# Nanobody substitutions at the interface with an XRE family transcriptional regulator

The target is an XRE family transcriptional regulator, or one domain of it: MKTLDSFVEEYERIQPEMDVIRAIVDARISQNLTQKQLAERTGINQADISKLENGTRNPSLNLLKRLAEGMGMVLKIEFVPKAKV

The starting nanobody, numbered sequentially like the target: QVQLVESGGGLVQPGGSLRLSCAASGFTISSHQTYWVRQAPGKGPEWIAVIFENGNIVRTDSTKGRFTISRDNAKNTLYLQMTSLKPEDTALYYCAKEDSEDRMVMYRGPGTQVTVSS

Folding the sequences together gives this model.
């Protein structure tokens, strides 16, 4: 047995936040930007970018839009049906 | 075949420290998002920390910075350094990874028991 229902539930509970953090970090790295450089482009304090990336702070939709703009990227959001066996 | 094997648990006094290890096989640990999750007696599982393939780390606020996730890519091993242990940290500790193809499937090991008691 690879999974348990309660472990899957805990994973699903946290995964949207982890996906957002992962996406922010991946995008910044893909553009060869440091946190400082992203801060300069967006006007967001570097400390706040660090808090977003380590999960201390959840970003608002407006903050996500500012991050995407500062990285020269398009923000797309999808709701995907859960896969069932 | 994907396998995860946790070790390093044991009985420790309050205030003590332990380092848990998770030996991974069947996949490259640096290519996947991996987690430490714990389950205390009578409770549901609780995530503790995640390390992303890009190296970024996220930790749960509930452990108040006392636990640190890391990995050694050469040994294909995940670690959890625990300090200032408290009785409420008593739990079975698991490492886990998500399936890259199906996010509804997680792999985990059998767990390693940590018991904090005076």
């Amino acid at each position: 047995m690879k999974t348990l229902d309660s472990f899957v539930e805990e994973y699903e509970r946290i995964q949207p936040e982890m996906d957002v953090i992962r996406a922010i970090v991946d995008a910044r790295i893909s553009q060869n930007l440091t946190q400082k450089q992203l801060a300069e482009r967006t006007g967001i304090n570097q400390a706040d970018i660090s808090k977003l990336e380590n999960g201390t702070r959840n970003p608002s939709l407006n903050l996500l839009k500012r991050l995407a703009e500062g990285m020269g990227m398009v923000l797309k959001i999808e709701f995907v049906p859960k896969a069932k066996v | 075949q994907v396998q995860l094997v946790e070790s390093g648990g044991g009985l420790v006094q309050p205030g003590g420290s332990l380092r848990l290890s998770c030996a991974a096989s069947g996949f490259t640990i640096s290519s996947h998002q991996t987690y430490w999750v714990r389950q205390a007696p009578g409770k549901g599982p609780e995530w503790i920390a995640v390390i992303f393939e890009n190296g970024n780390i996220v930790r749960t606020d509930s452990t108040k910075g006392r636990f640190t996730i890391s990995r050694d890519n050469a040994k294909n091993t995940l670690y959890l350094q625990m300090t200032s242990l408290k009785p409420e940290d008593t739990a079975l500790y698991y490492c886990a990874k998500e399936d890259s193809e199906d996010r509804m499937v997680m792999y985990r090991g059998p767990g390693t028991q940590v018991t904090v008691s005076s």

All structures and binding effects described here are computed, not measured.

## CDR1 and CDR3 around target Tyr11

The first trial models Y35T with M106F, and the pair appears to leave binding essentially unaffected. In CDR1, binder Tyr35 lies against target Tyr11 and Ile14 and hydrogen-bonds to Gln15, whereas the shorter threonine keeps only the Tyr11 contact. In CDR3, binder Met106 touches target Tyr11, while phenylalanine meets Phe7 and Val8 instead. The new nonpolar contacts may offset the losses. The starting sequence remains the working design.

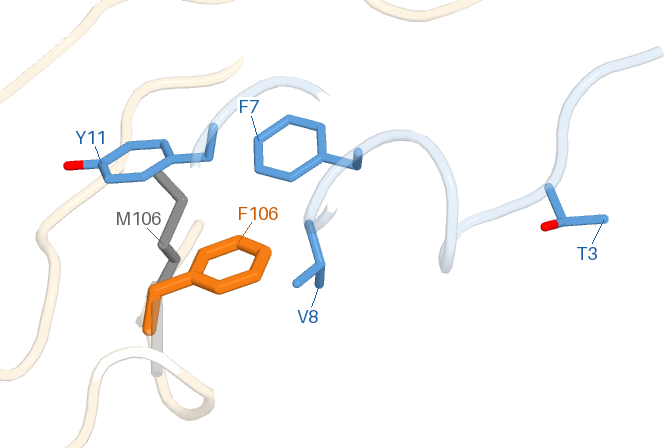
M106F, with the old side chain in gray, the new one in orange, and target Thr3, Phe7, Val8 and Tyr11 in blue. Each close-up shows one of several predicted models, with close polar atoms joined by dashes; the description keeps to bonds found in a majority of the models.

## CDR2 and CDR3 along the target's helical surface

If V58Q is tested together with M106F, the variant is expected to come out far behind the working design. Binder Val58, in CDR2, nestles against target Met18, Ile21 and Asn54, and the variant has no reliable bound arrangement. A longer, polar glutamine may suit this largely nonpolar patch poorly, although this trial alone cannot separate the two substitutions.

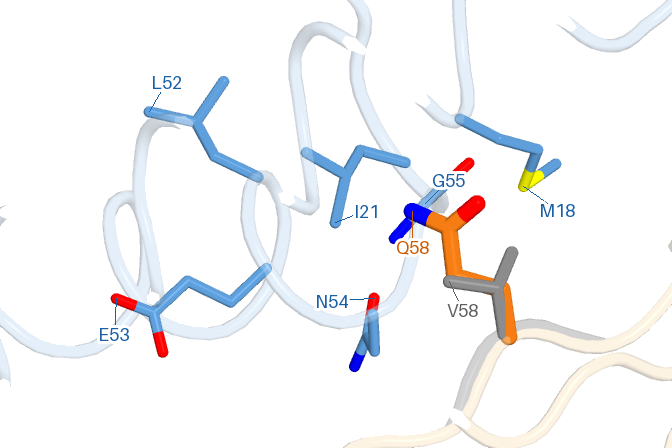
V58Q, overlaid on the earlier design's pose, near target Met18, Ile21 and Asn54.

Introducing R103A into the working design greatly loosens its predicted grip. Binder Arg103, in CDR3, rests on target Gln15 and forms a salt bridge with Asp19. Alanine has neither the reach nor the charge to do this, which may be why the variant cannot be placed on the target with confidence.

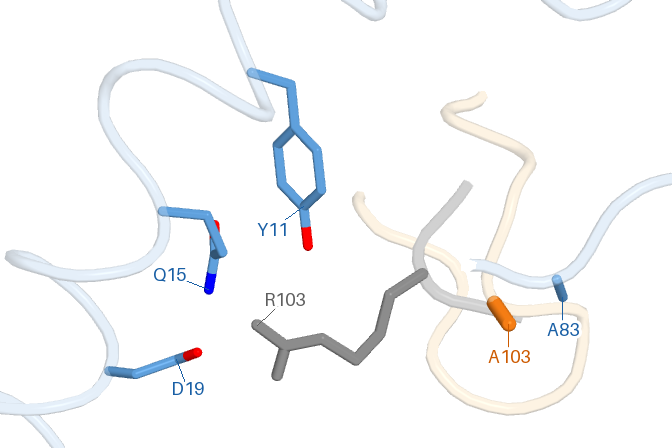
R103A, overlaid on the earlier design's pose, near target Tyr11, Gln15 and Asp19.

The variant assessed next carries E53S and N56R, and its computed binding is much weaker than the working design's. In CDR2, binder Glu53 forms a salt bridge with target Arg22, while binder Asn56 touches target Val25 and hydrogen-bonds to the backbone of target Glu53. No dependable complex emerges for the variant. Together the substitutions make the loop more positive near a target arginine, a plausible penalty, but either could be responsible.

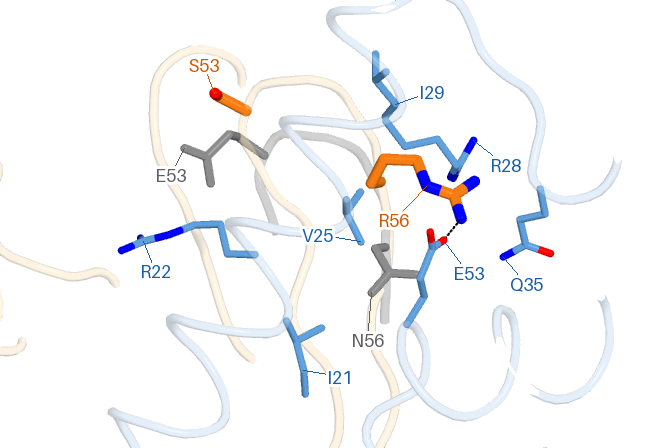
N56R and E53S, with target residues including Arg22, Val25, Arg28 and Glu53.

The F52P mutant is classed as sharply reducing predicted affinity. The ring of binder Phe52, in CDR2, covers target Met18, Ile21 and Arg22, and with proline there the binding geometry becomes uncertain. Proline removes a broad nonpolar surface and also restricts the backbone, so lost packing and an altered loop shape are both possible causes.

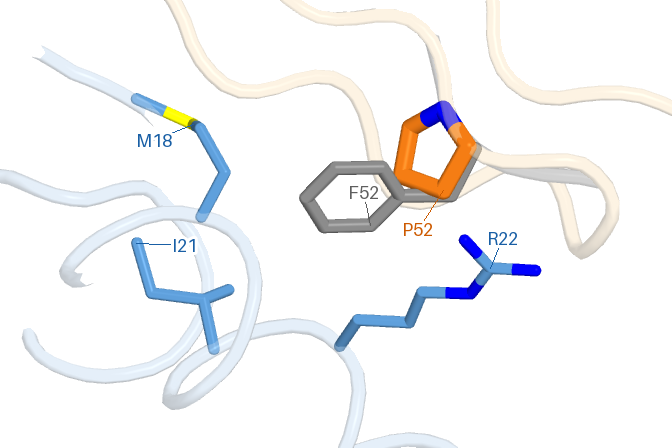
F52P, overlaid on the earlier design's pose, beside target Met18, Ile21 and Arg22.

Modeled next is R103F, which appears to impair binding severely. Where binder Arg103 engages target Gln15 and Asp19, the phenylalanine variant gives no trustworthy contacts to inspect. A large uncharged side chain thus fares poorly just as a small one does, suggesting that the position depends on pairing with the aspartate and that bulk cannot replace it.

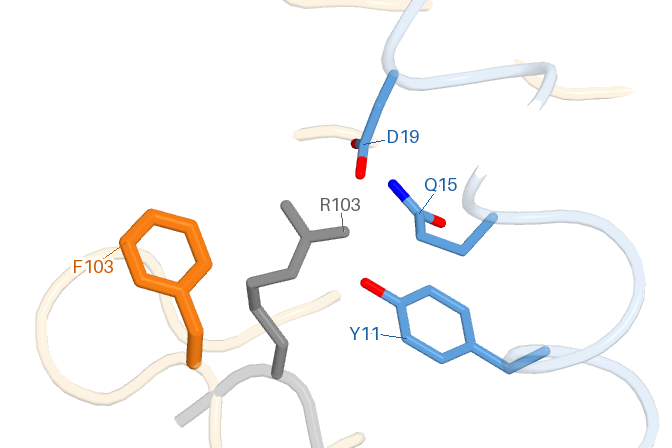
R103F, overlaid on the earlier design's pose, near target Tyr11, Gln15 and Asp19.

Tested alone, M106F is predicted to come out about level with the working design. Phenylalanine keeps the contact of binder Met106 with target Tyr11 and adds Phe7. Elsewhere, binder Phe52 loses target Met18, binder Tyr94 loses target Phe7, and binder Glu98 loses its salt bridge to target Arg22, so gains and losses may cancel. The substitution is not kept, but its neutrality implies that Y35T is tolerated and that V58Q is the likelier liability in its pair.

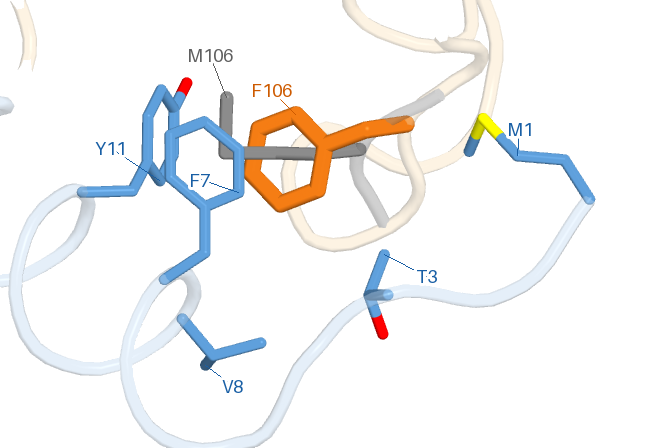
M106F, with target residues including Phe7, Val8 and Tyr11.

Placing E53V in the working design is expected to weaken its hold greatly. Valine cannot reproduce the salt bridge from binder Glu53 to target Arg22, and the variant settles into no convincing position. This agrees with the trial containing E53S: both remove the negative charge, which probably helps anchor CDR2.

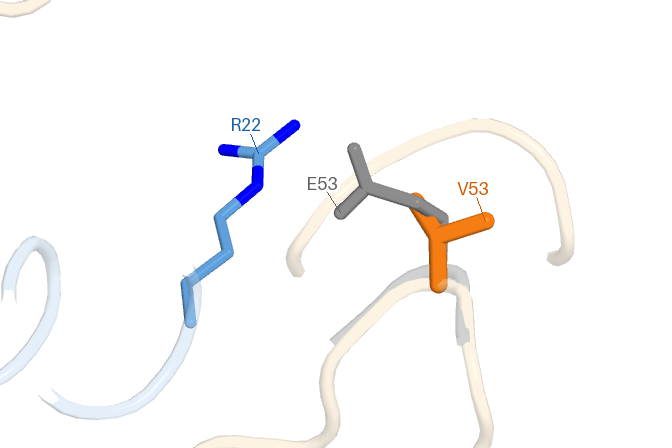
E53V, overlaid on the earlier design's pose, beside target Arg22.

## The middle of CDR3

For the V105Y variant, computed binding is on par with that of the working design. Binder Val105 only grazes target Thr3, and tyrosine finds no lasting partner, although neighboring binder Met104 gains a contact with target Lys82. Position 105 seems to contribute little with either side chain, and valine stays.

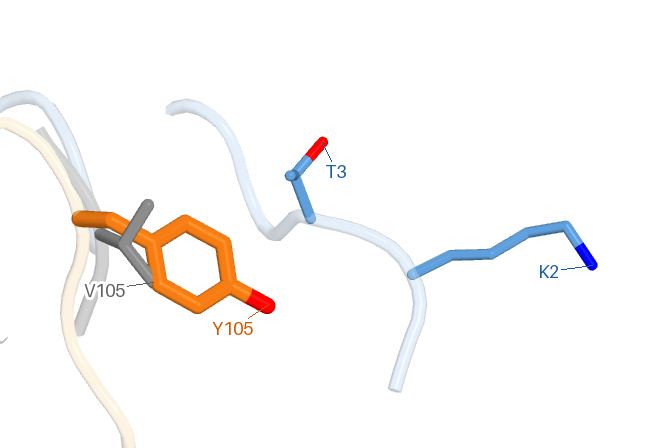
V105Y, near target Lys2 and Thr3.

The M104S mutant is classed as enhancing predicted affinity. Binder Met104 leans on target Glu12, whereas serine only brushes Val8 and Glu12. Meanwhile, binder Gln39 in the framework and Met106 both gain contact with target Phe7. A small hydroxyl group may be a better neighbor for glutamate than a long nonpolar chain, and may let nearby residues settle closer. M104S enters the working design.

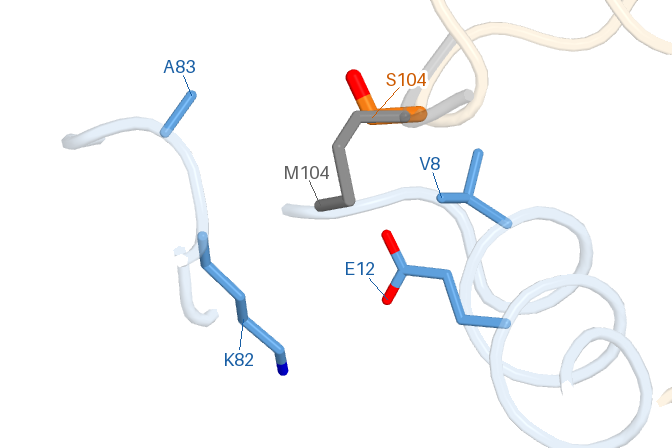
M104S, with target Val8, Glu12, Lys82 and Ala83.

When D102G is modeled, it appears to leave binding about the same. Neither binder Asp102 nor the glycine replacing it makes a persistent contact with the target, consistent with a side chain that does little at the interface. The working design keeps its aspartate after this trial.

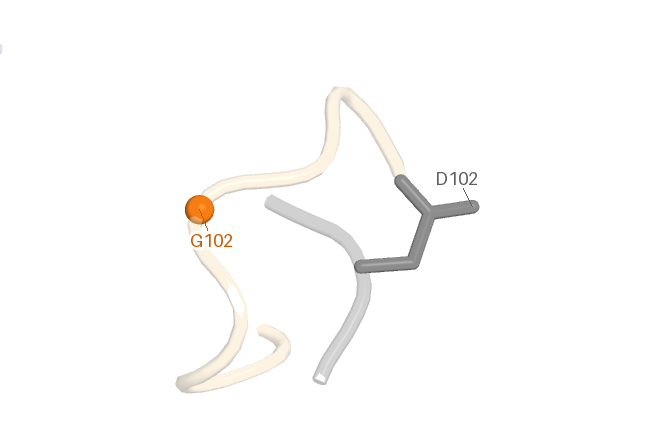
D102G, with the old binder overlaid on the new pose and no target residue near enough to draw.

## Loops around target Arg22 and Asp26

If N54S and D102G are tested together, the prediction puts them ahead of the working design. Binder Asn54, in CDR2, hydrogen-bonds to target Asp26 and rests against Ile29, while serine makes only glancing contact with Val25, Asp26 and Ile29. Binder position 102 still has no stable partner. Because D102G alone is neutral, N54S probably supplies the gain, though the contacts do not explain why. Both substitutions are carried forward.

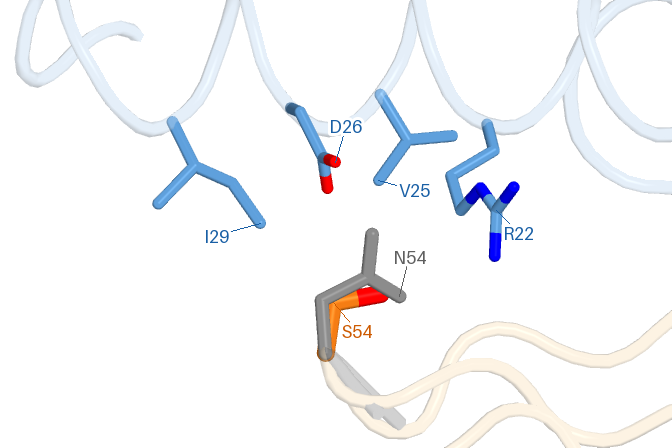
N54S, with target Arg22, Val25, Asp26 and Ile29.

Grafting Q33L onto the working design greatly tightens its modeled grip. Binder Gln33, in CDR1, hydrogen-bonds to target Arg22. Leucine gives up that bond and lightly touches target Tyr11, Met18 and Arg22, while binder Ser104 gains packing against target Glu12. A nonpolar side chain may sit more comfortably beside tyrosine and methionine, but such light contacts do not fully explain so large an effect. Q33L joins the working design.

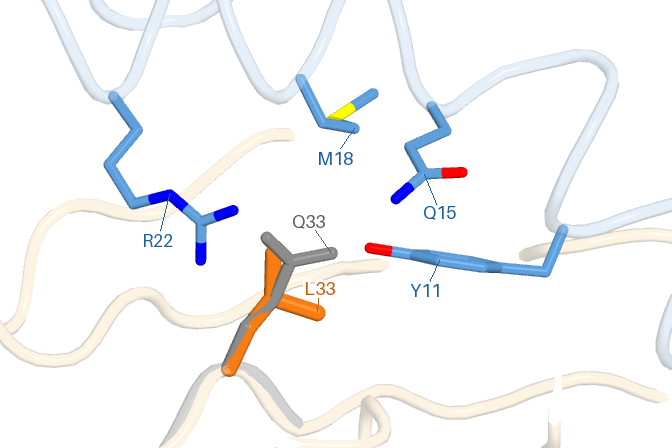
Q33L, with target Tyr11, Gln15, Met18 and Arg22.

## CDR2 over target Met18 and Ile21

The next variant combines F52M and N56F, and its predicted binding is far weaker than the working design's. Methionine replaces the rigid ring that binder Phe52 lays over target Met18, Ile21 and Arg22. Phenylalanine adds bulk near target Val25 and cannot make the side-chain hydrogen bond from binder Asn56 to the backbone of target Glu53. With no reliable complex to examine, the loss cannot be assigned to either substitution.

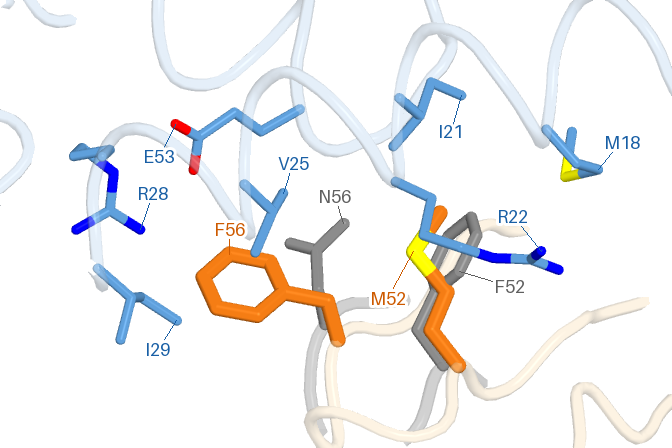
N56F and F52M, with target residues including Met18, Ile21, Arg22, Val25 and Glu53.

The double mutant with F52Y and M106D is classed as strongly reducing computed affinity. Binder Tyr52 preserves the packing on target Met18, Ile21 and Arg22 and adds a hydrogen bond to the Met18 backbone. Binder Asp106, however, loses methionine's contact with target Phe7. The nanobody shifts, its Ser104 disengages from target Glu12, and its Arg108 loses a salt bridge to target Asp5. A charge beside an aromatic patch is a plausible cause, but neither substitution is tested alone.

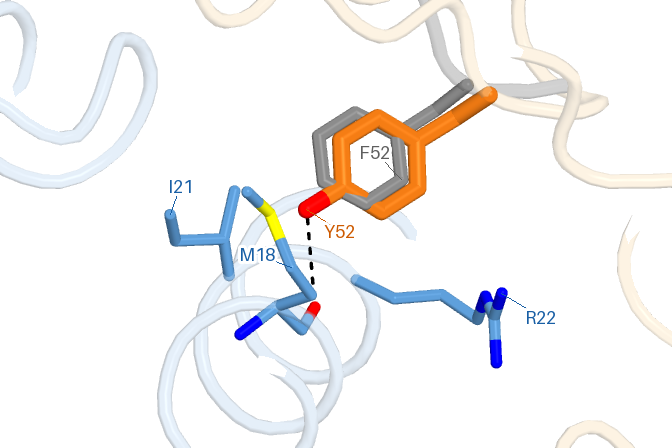
F52Y, beside target Met18, Ile21 and Arg22.

Here the model carries V58T, which appears to impair binding greatly. Threonine resembles valine in shape, retains the contacts with target Met18, Ile21 and Asn54, and adds a hydrogen bond to the backbone of that asparagine. Elsewhere, binder Ser104 loses its hydrogen bond to target Glu12. Taken with V58Q, the result suggests that position 58 favors a nonpolar side chain: burying a polar group can cost more than a new hydrogen bond returns.

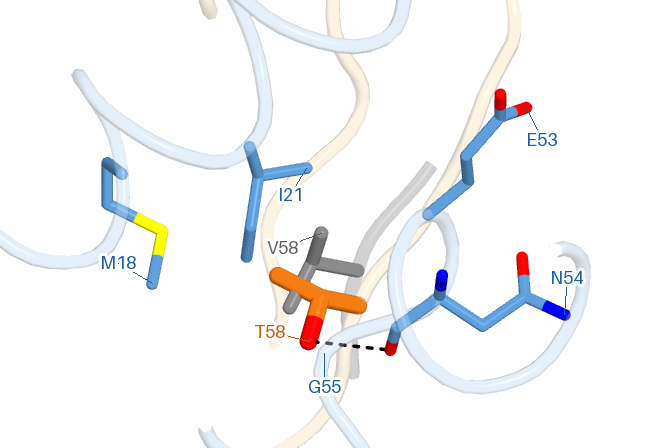
V58T, with target residues including Met18, Ile21 and Asn54.

## The charges at target Asp19 and Arg22

If I57Y is tested with E98R, the pair is expected to fall far behind the working design. Binder position 57, in CDR2, only skims target Glu53 and Asn54 with either residue. In CDR3, binder Glu98 forms a salt bridge with target Arg22 while lying near the like-charged Asp19. Arginine reverses this, pairing with Asp19 and bringing positive charge close to Arg22.

Binder Arg98 keeps the hydrogen bond and packing with target Tyr11 and adds Gln15, while binder Leu33 and Tyr35 gain contacts with target Arg22 and Ile14, respectively. Repulsion from Arg22 may outweigh these additions, although a contribution from I57Y cannot be excluded.

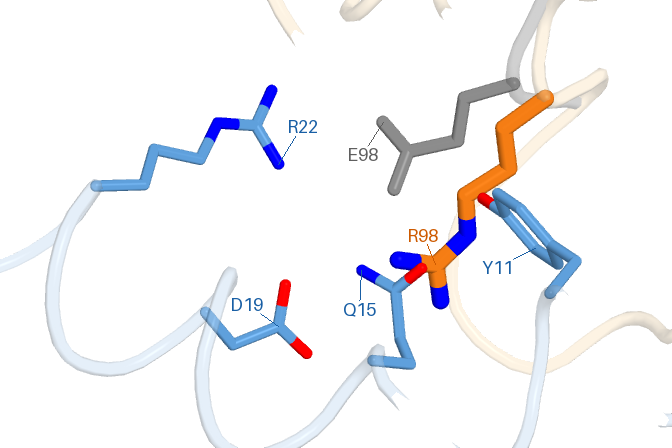
E98R, with target Tyr11, Gln15, Asp19 and Arg22.

Putting E53W into the working design markedly loosens its predicted hold. The salt bridge from binder Glu53 to target Arg22 is no longer possible, and the variant has no well-defined placement. Tryptophan can stack against arginine, but here it seems no better a stand-in for the negative charge than valine.

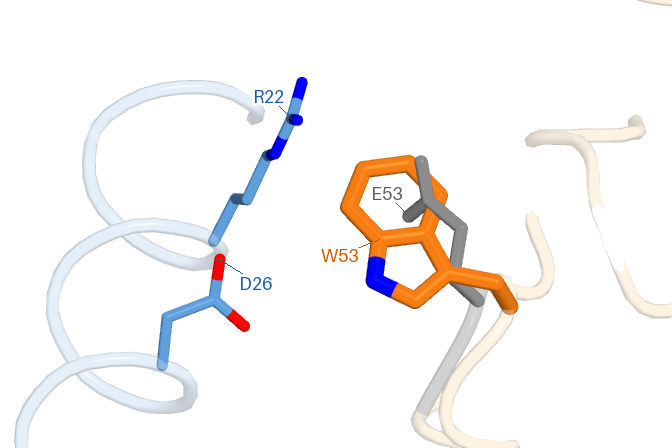
E53W, near target Arg22 and Asp26.

## The interface as a whole

The best design overall carries Q33L, N54S, D102G and M104S, and is predicted to bind far better than the start: QVQLVESGGGLVQPGGSLRLSCAASGFTISSHLTYWVRQAPGKGPEWIAVIFESGNIVRTDSTKGRFTISRDNAKNTLYLQMTSLKPEDTALYYCAKEDSEGRSVMYRGPGTQVTVSS

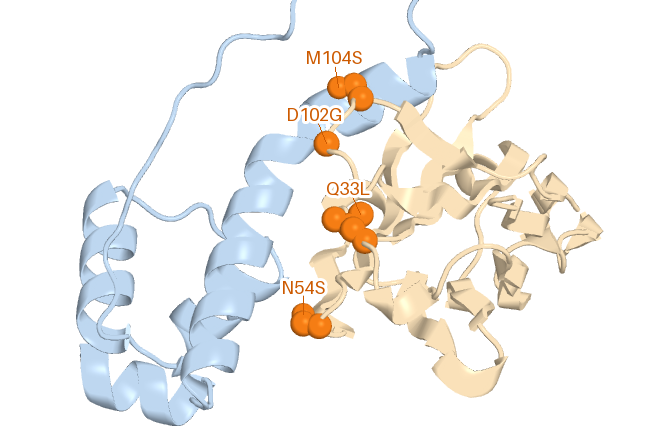
The final complex, with the target in pale blue, the binder in pale orange, and side chains that differ from the start as orange spheres.

The predictions favor a binder that covers two nonpolar regions of this target. Around target Phe7 gather binder Met106 and the framework residues Val37, Gln39, Pro45, Tyr94 and Arg108. Target Met18 is covered by binder Trp47, Val50, Phe52 and Val58, with the last two also reaching Ile21. Phenylalanine is the best-supported choice at binder position 52 and valine at 58, while 106 accepts methionine or phenylalanine.

They also favor matched charges: glutamates at binder positions 53 and 98 facing target Arg22, and arginine at 103, although its salt bridge to target Asp19 in the starting complex is not among the final design's main contacts. Binder Asn56 is worth keeping for its bond to the target backbone. The evidence for positions 56 and 98 comes only from paired substitutions. Leucine is preferred at binder position 33 and a small, polar serine at 104 and probably 54, while 35, 102 and 105 tolerate the replacements tried.

By these predictions, the changes to avoid in the binder are removing the charge at 53 or 103, placing proline at 52, making 58 polar and, less certainly, putting an acid at 106 or a positive charge at 98. An added hydrogen bond is no guarantee of improvement, since the fit of each side chain to its surroundings appears to matter more.